# Nanobody substitutions against a thioredoxin-like fold protein

The target was a bacterial thioredoxin-like fold domain-containing protein.

Target sequence: MKKIQVLGPGCAKCSQTAEMITAAALKQKVEVEVTKVTDLKVMLSFGILSTPAVVVEGTLVHSGSVPKLEQILDWLKPYPLRRPLVRLRPC

Starting nanobody, numbered sequentially: QVQLQESGGGLVQAGGSLRLSCAASGRTDSISVMGWFRQAPGTEREFVAAIIVRDGSPYYADSVKGRFTISIDKAKNTVYLQMNSLKPEDTAVYYCAAVTFEYDKPEEKYWGQGTQVTVSS

The two are predicted to dock like this:
């Protein structure tokens, strides 16, 4: 089971991101635990200044936009993730 | 604290159609994704279709794409599965599912009791 956190202050884009991840995981038969996180201390611990942000298994993989489905599918694969260079932007 | 009730199952000949319904009750305001799964005897439960409540975006298993259509009536908190061009391999118990979100808590999944769909040759 993959633990995925969607970080942000509760804006529509953060909700959209969580919903897309959940729906994609259902289709791909990947067990996930998706949490929408608003805690500022958690966001600061990952160095996040722009939201929505996505943390997969404790690794920040995306921030600053609603991710594309192609990105979400990569995060759901059982293979090791490649870490992109993350640009910091507000939600 | 979401309750799901499926209906619309039955026996149909191959090539026929059925429409399944799933009504949600309880704390329905937190439901963000609804969908359908199915399980044939001796197999694991498999994904059929899902829909994002907020914008109606549908997701389908490859095996049903083009034959099944998922839709939602938000006012009734009811999701539908229109099943066309049914095949014997579609025979299964169909389960409704709902996913809820609350901030700073993990998502929760809820399941219905299931409705039997039988497709004869």
């Amino acid at each position: 089971m993959k633990k995925i956190q969607v970080l942000g202050p509760g804006c529509a884009k953060c909700s959209q991101t969580a919903e897309m991840i959940t729906a994609a995981a259902l289709k791909q038969k990947v067990e996930v635990e998706v949490t929408k996180v608003t805690d500022l201390k958690v966001m600061l611990s990952f160095g996040i200044l722009s939201t929505p942000a996505v943390v997969v298994e404790g690794t920040l993989v995306h921030s600053g936009s609603v991710p594309k489905l192609e990105q979400i599918l990569d995060w759901l694969k059982p293979y090791p993730l490649r870490r992109p260079l993350v640009r910091l932007r507000p939600c | 604290q979401v309750q799901l009730q499926e209906s619309g199952g039955g026996l149909v000949q191959a090539g026929g159609s059925l429409r399944l319904s799933c009504a949600a009750s309880g704390r329905t305001d937190s439901i963000s994704v609804m969908g359908w799964f199915r399980q044939a005897p001796g197999t694991e439960r498999e994904f059929v279709a899902a829909i994002i409540v907020r914008d109606g975006s549908p997701y389908y298993a490859d095996s049903v794409k083009g034959r099944f259509t998922i839709s939602i009536d938000k006012a009734k908190n009811t999701v539908y599965l229109q099943m066309n061009s049914l095949k014997p391999e579609d025979t299964a118990v169909y389960y409704c599912a709902a996913v809820t979100f609350e901030y700073d808590k993990p998502e929760e999944k809820y399941w219905g009791q299931g409705t039997q769909v039988t497709v004869s040759s």

All structures and binding outcomes here were computational predictions rather than measurements.

## R to Y at position 54, Y to W at 59, F to L at 101

In the starting binder, R54 formed a salt bridge with target E19, Y59 touched target A23, and F101 lay against target A18, V34 and K36. The mutant's predicted interface was far worse than that of the parent sequence. No reliable pose emerged, and no single substitution could be blamed.

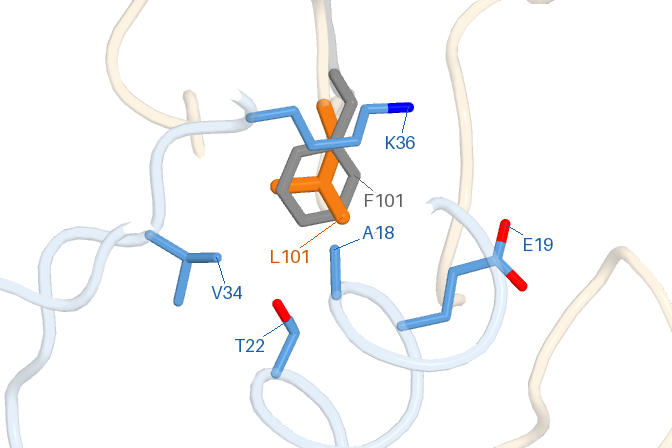
F to L at position 101 (old side chain gray, new orange), with target A18, V34 and K36 in blue. Here and below, any dashes link polar atoms that lie close in one sampled model; only those that persist from model to model count as bonds in the text.

## V to T at position 33, V to I at 99, D to K at 104

Both valines touched target T22, while binder D104 hydrogen-bonded to target K36 and T38. With these substitutions, binding was expected to fall sharply. The complex could not be modelled confidently, leaving the cause open.

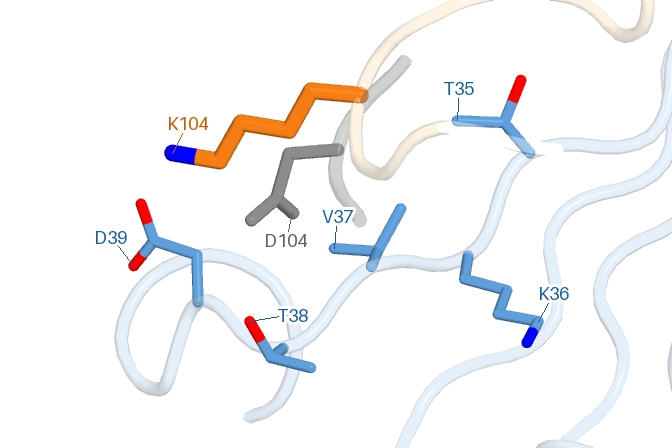
D to K at position 104, near target K36 and T38.

## R to H at position 54, Y to L at 59, D to Y at 104

The replaced residues met target E19, A23 and T38, respectively. This mutant was predicted to bind much less strongly. Its placement was uncertain, although losing the arginine's salt bridge may have contributed.

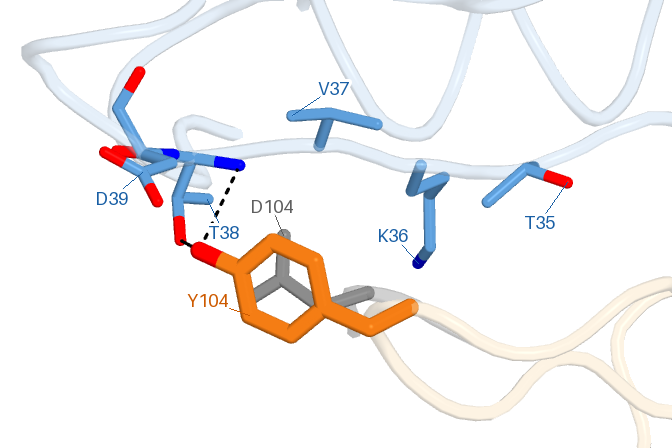
D to Y at position 104, near target K36 and T38.

## Y to G at position 103

Binder Y103, in CDR3, rested against target G10, K36 and T38 and hydrogen-bonded to the G10 backbone. The computed interface with glycine was far poorer, with no dependable pose. Removing the side chain probably sacrificed packing and loosened the loop.

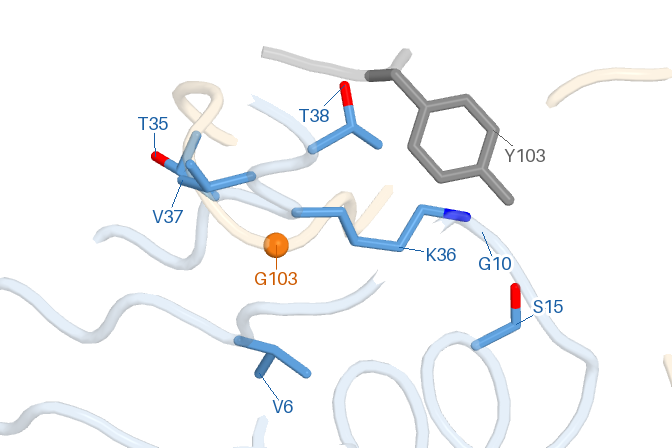
Y to G at position 103, overlaid on the parent pose near target G10, K36 and T38.

## P to F at position 106

Binder P106 lay against E33 on a target strand. With phenylalanine, binding was expected to decrease greatly. The binder could not be placed reliably; the ring may have been too large, or proline's rigidity may have shaped CDR3.

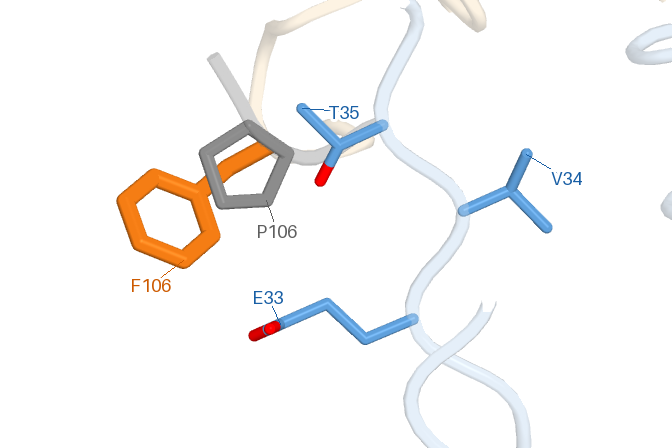
P to F at position 106, overlaid on the parent pose near target E33.

## D to L at position 104

Binder D104 paired its backbone with that of target K36 and hydrogen-bonded to both the backbone and side chain of target T38. Bearing leucine, the binder was predicted to bind far more weakly. No trustworthy pose resulted, plausibly because a hydrocarbon side chain cannot form hydrogen bonds.

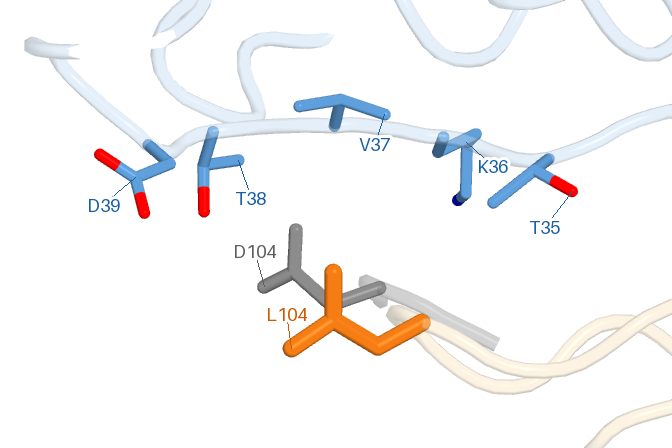
D to L at position 104, near target K36 and T38.

## D to N at position 104

The same aspartate, bonded to target K36 and T38, was exchanged for its amide. The predicted interface was better, and this mutant became the parent sequence. Asparagine made the same hydrogen bonds, so the contacts did not explain the gain. Removing a negative charge near target D39 may have helped.

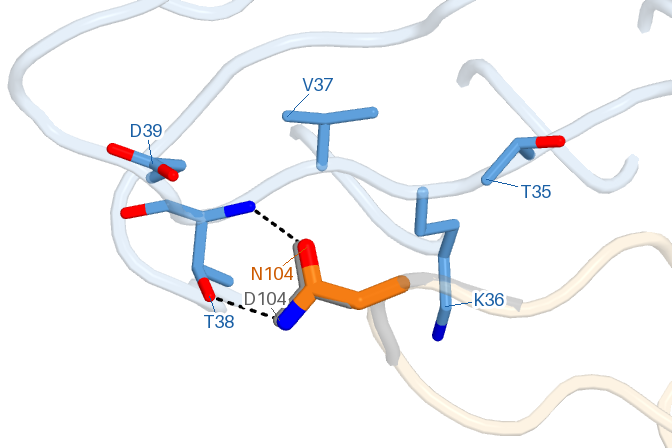
D to N at position 104, near target K36, T38 and D39.

## I to N at position 52, Y to F at 59, E to W at 107

Binder I52 touched target E19, M20 and A23, sharing the last with binder Y59, while binder E107 hydrogen-bonded to target T22 and V34. Binding was expected to drop steeply. Without a credible pose, lost helix packing could not be distinguished from lost hydrogen bonding.

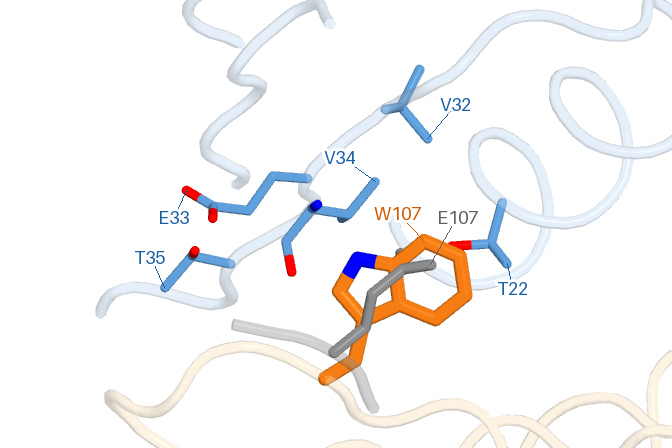
E to W at position 107, overlaid on the parent pose near target T22 and V34.

## F to W at position 101

Binder F101 contacted target A18, V34 and K36. With tryptophan, the binder was predicted to bind more strongly, and the substitution was kept. Of those partners only K36 remained, and the binder also lost contacts from S32 and V33 to target E19 and a hydrogen bond from E107 to target V34. These changes did not account for the improvement.

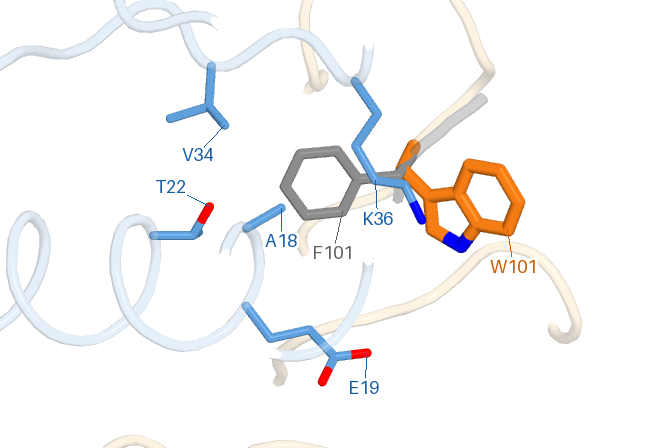
F to W at position 101, near target A18, V34 and K36.

## K to E at position 105

Binder K105 only grazed target V34, T35 and K36. The modelled interface after this charge reversal was far worse. The pose shifted, leaving glutamate marginally touching target P9 and C11. Binder Y103 lost its hydrogen bond to target G10, and binder I52 left target A23, suggesting that even a peripheral charge could influence docking.

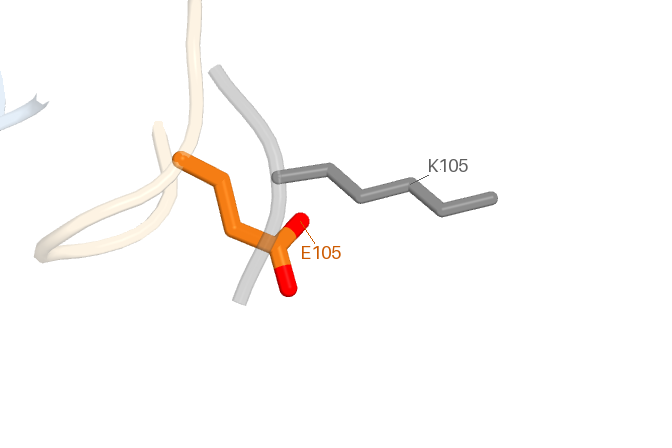
K to E at position 105, with the parent binder overlaid on the mutant pose.

## D to N at position 55, W to K at 101, E to D at 107

Binder D55 had no stable target contact, W101 touched target K36, and E107 bonded to target T22 and V34. Binding was expected to increase, and all three substitutions entered the parent sequence.

Binder K101 lay against target A18 and T22 and hydrogen-bonded to the latter. The shorter binder D107 gave up target T22 but added a bond to the target V34 backbone. Binder V33 regained target E19, while I52 lost target A23. The lysine and aspartate may have divided helix and strand between them more effectively, although no substitution was isolated.

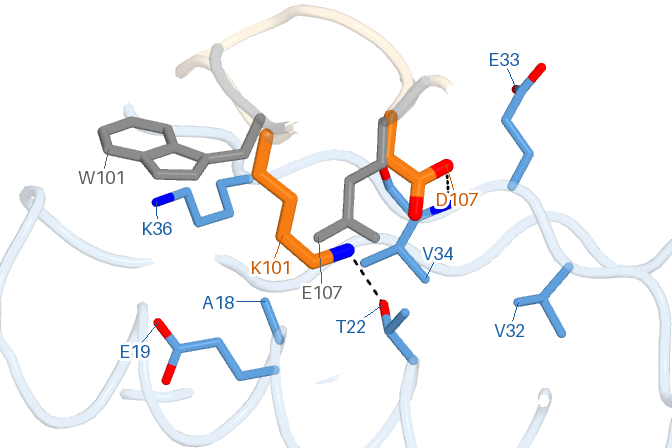
W to K at position 101 and E to D at 107, near target A18, T22 and V34.

## S to K at position 32, K to M at 101, D to L at 107

Binder S32 skimmed target E19, while K101 and D107 hydrogen-bonded to target T22 and V34, respectively. The mutant was predicted to bind less strongly. Binder K32 and M101 both reached target E19, and L107 touched target T22 and V34 with its backbone pairing intact. The added packing apparently failed to repay the hydrogen bonds lost at positions 101 and 107.

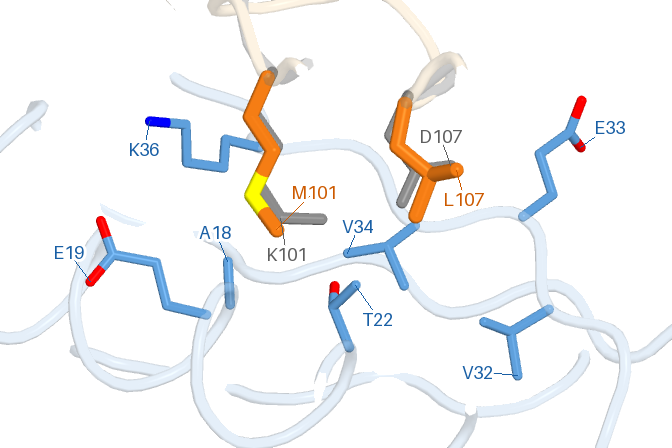
K to M at position 101 and D to L at 107, near target E19, T22 and V34.

## R to H at position 54, Y to I at 59, Y to S at 103

These binder residues supplied the salt bridge to target E19, contact with target A23, and packing around target G10. The computed interface was far poorer, and the pose unresolved. This agreed with the earlier removal of Y103, but any of the substitutions could have contributed.

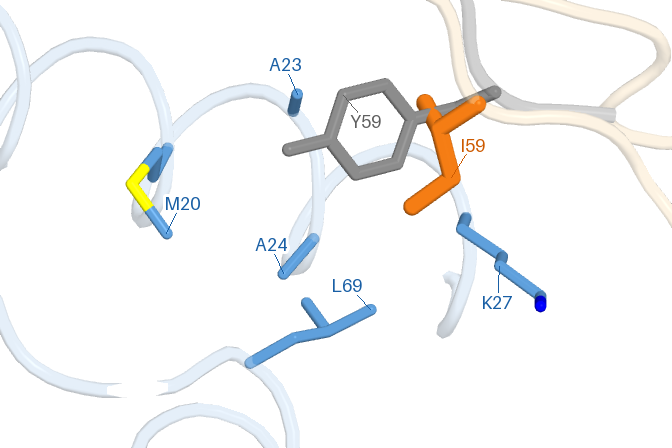
Y to I at position 59, near target M20, A23 and A24.

## N to K at position 104

Binder N104 hydrogen-bonded to target K36 and T38. With lysine, binding was expected to decline greatly, and no convincing pose was found. A long cationic side chain probably could not reproduce the compact amide's bonds, and target K36 may have repelled it.

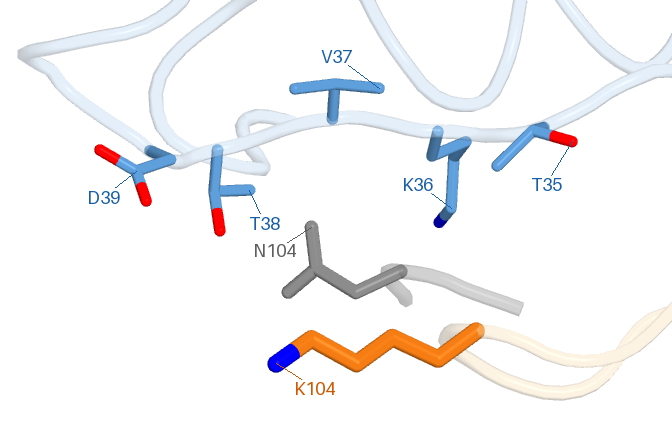
N to K at position 104, near target K36 and T38.

## S to N at position 32

Binder S32, in CDR1, scarcely reached target E19. Bearing asparagine, the binder was predicted to bind much more weakly. The new residue packed against E19, but binder D107 lost a hydrogen bond to the target V34 backbone. Extra bulk may have nudged the binder, though these small changes hardly explained so large a loss.

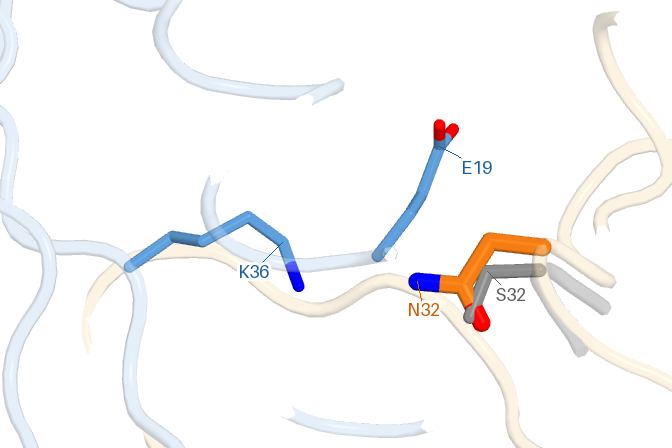
S to N at position 32, near target E19 and K36.

## D to V at position 107

Binder D107 held target V34 through backbone pairing, a further hydrogen bond and packing. The predicted interface with valine was far worse, and its geometry uncertain. Losing the carboxylate probably removed a polar anchor on the strand.

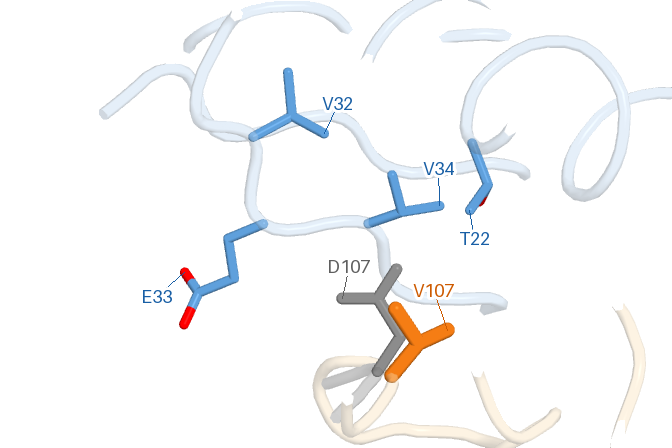
D to V at position 107, near target T22 and V34.

## V to I at position 33, I to L at 52, K to R at 109

Binder V33 touched target E19 and T22, I52 touched target E19 and M20, and K109 brushed target L26 and E31. Binding was expected to decrease sharply. Binder I33 traded target E19 for A23, L52 lost target M20, and R109 remained peripheral. Despite gains elsewhere, binder F37 and V99 lost target L26 and T22, suggesting that these conservative substitutions together disturbed the fit along the helix.

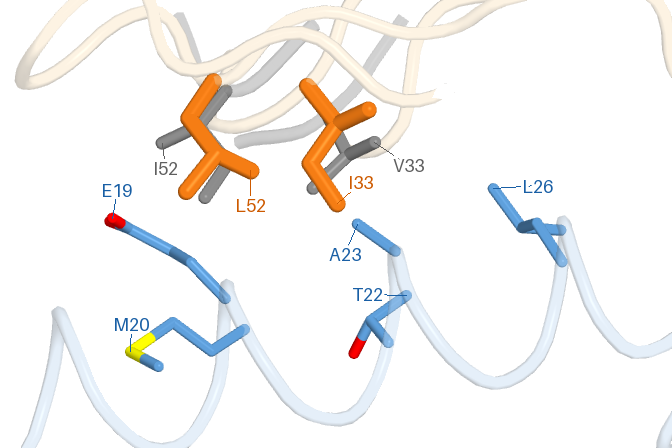
V to I at position 33 and I to L at 52, near target E19, M20, T22 and A23.

## K to Y at position 101

Binder K101 lay against target A18 and hydrogen-bonded to target T22. With tyrosine, the binder was predicted to bind less strongly. Tyrosine kept both interactions, bonded to the target A18 backbone and reached target V34 and K36, while binder K109 gained a bond to target V32. The richer contacts did not explain the decline; lysine's charge near target E19 may have mattered.

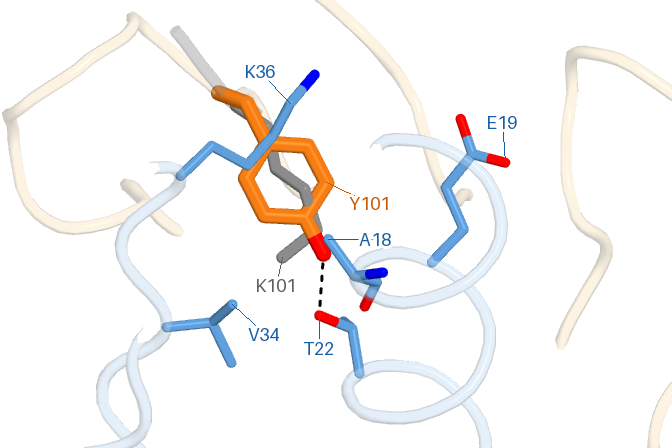
K to Y at position 101, near target A18, T22, V34 and K36.

## P to W at position 106

Binder P106 still rested on target E33. The modelled interface with tryptophan was far worse than that of the parent sequence. As with phenylalanine, no reliable pose emerged, suggesting a need for a small or rigid residue.

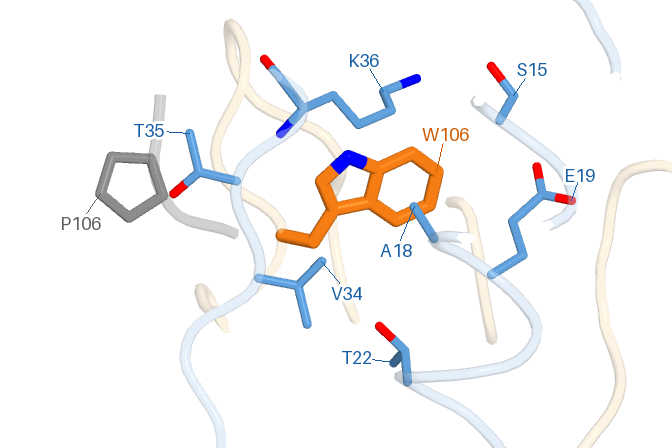
P to W at position 106, overlaid on the parent pose near target V34, T35 and K36.

## The resulting design and the target's preferences

The best design carried D to N at position 55, F to K at 101, D to N at 104 and E to D at 107. It was predicted to bind far better than the starting nanobody, through a confidently modelled interface.

Final sequence: QVQLQESGGGLVQAGGSLRLSCAASGRTDSISVMGWFRQAPGTEREFVAAIIVRNGSPYYADSVKGRFTISIDKAKNTVYLQMNSLKPEDTAVYYCAAVTKEYNKPDEKYWGQGTQVTVSS

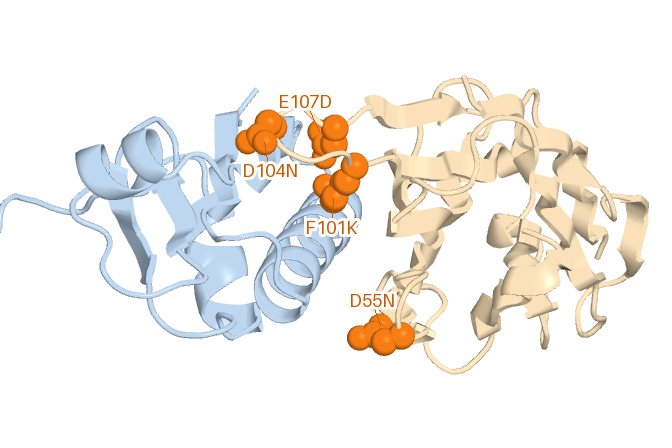
The final complex, with the target pale blue, the binder pale orange and the substituted side chains as orange spheres.

The predictions favored a binder that engaged both a target helix and the neighboring strand. Along the strand and nearby loops, they favored tyrosine at binder position 103, a compact neutral amide at 104 for target T38, proline at 106, and an acidic residue at 107 for target V34. Alongside D107, lysine at 101 was preferred to tyrosine.

On the helix, the favored binder kept V33, I52, Y59 and V99 as a packing surface, R54 opposite target E19, and framework F37 and F47 against target L26, although none was tested alone. The predictions disfavored glycine at 103, leucine or lysine at 104, charge reversal at 105, large aromatics at 106, valine at 107 and asparagine at 32. Additional contacts alone were a poor guide to predicted binding.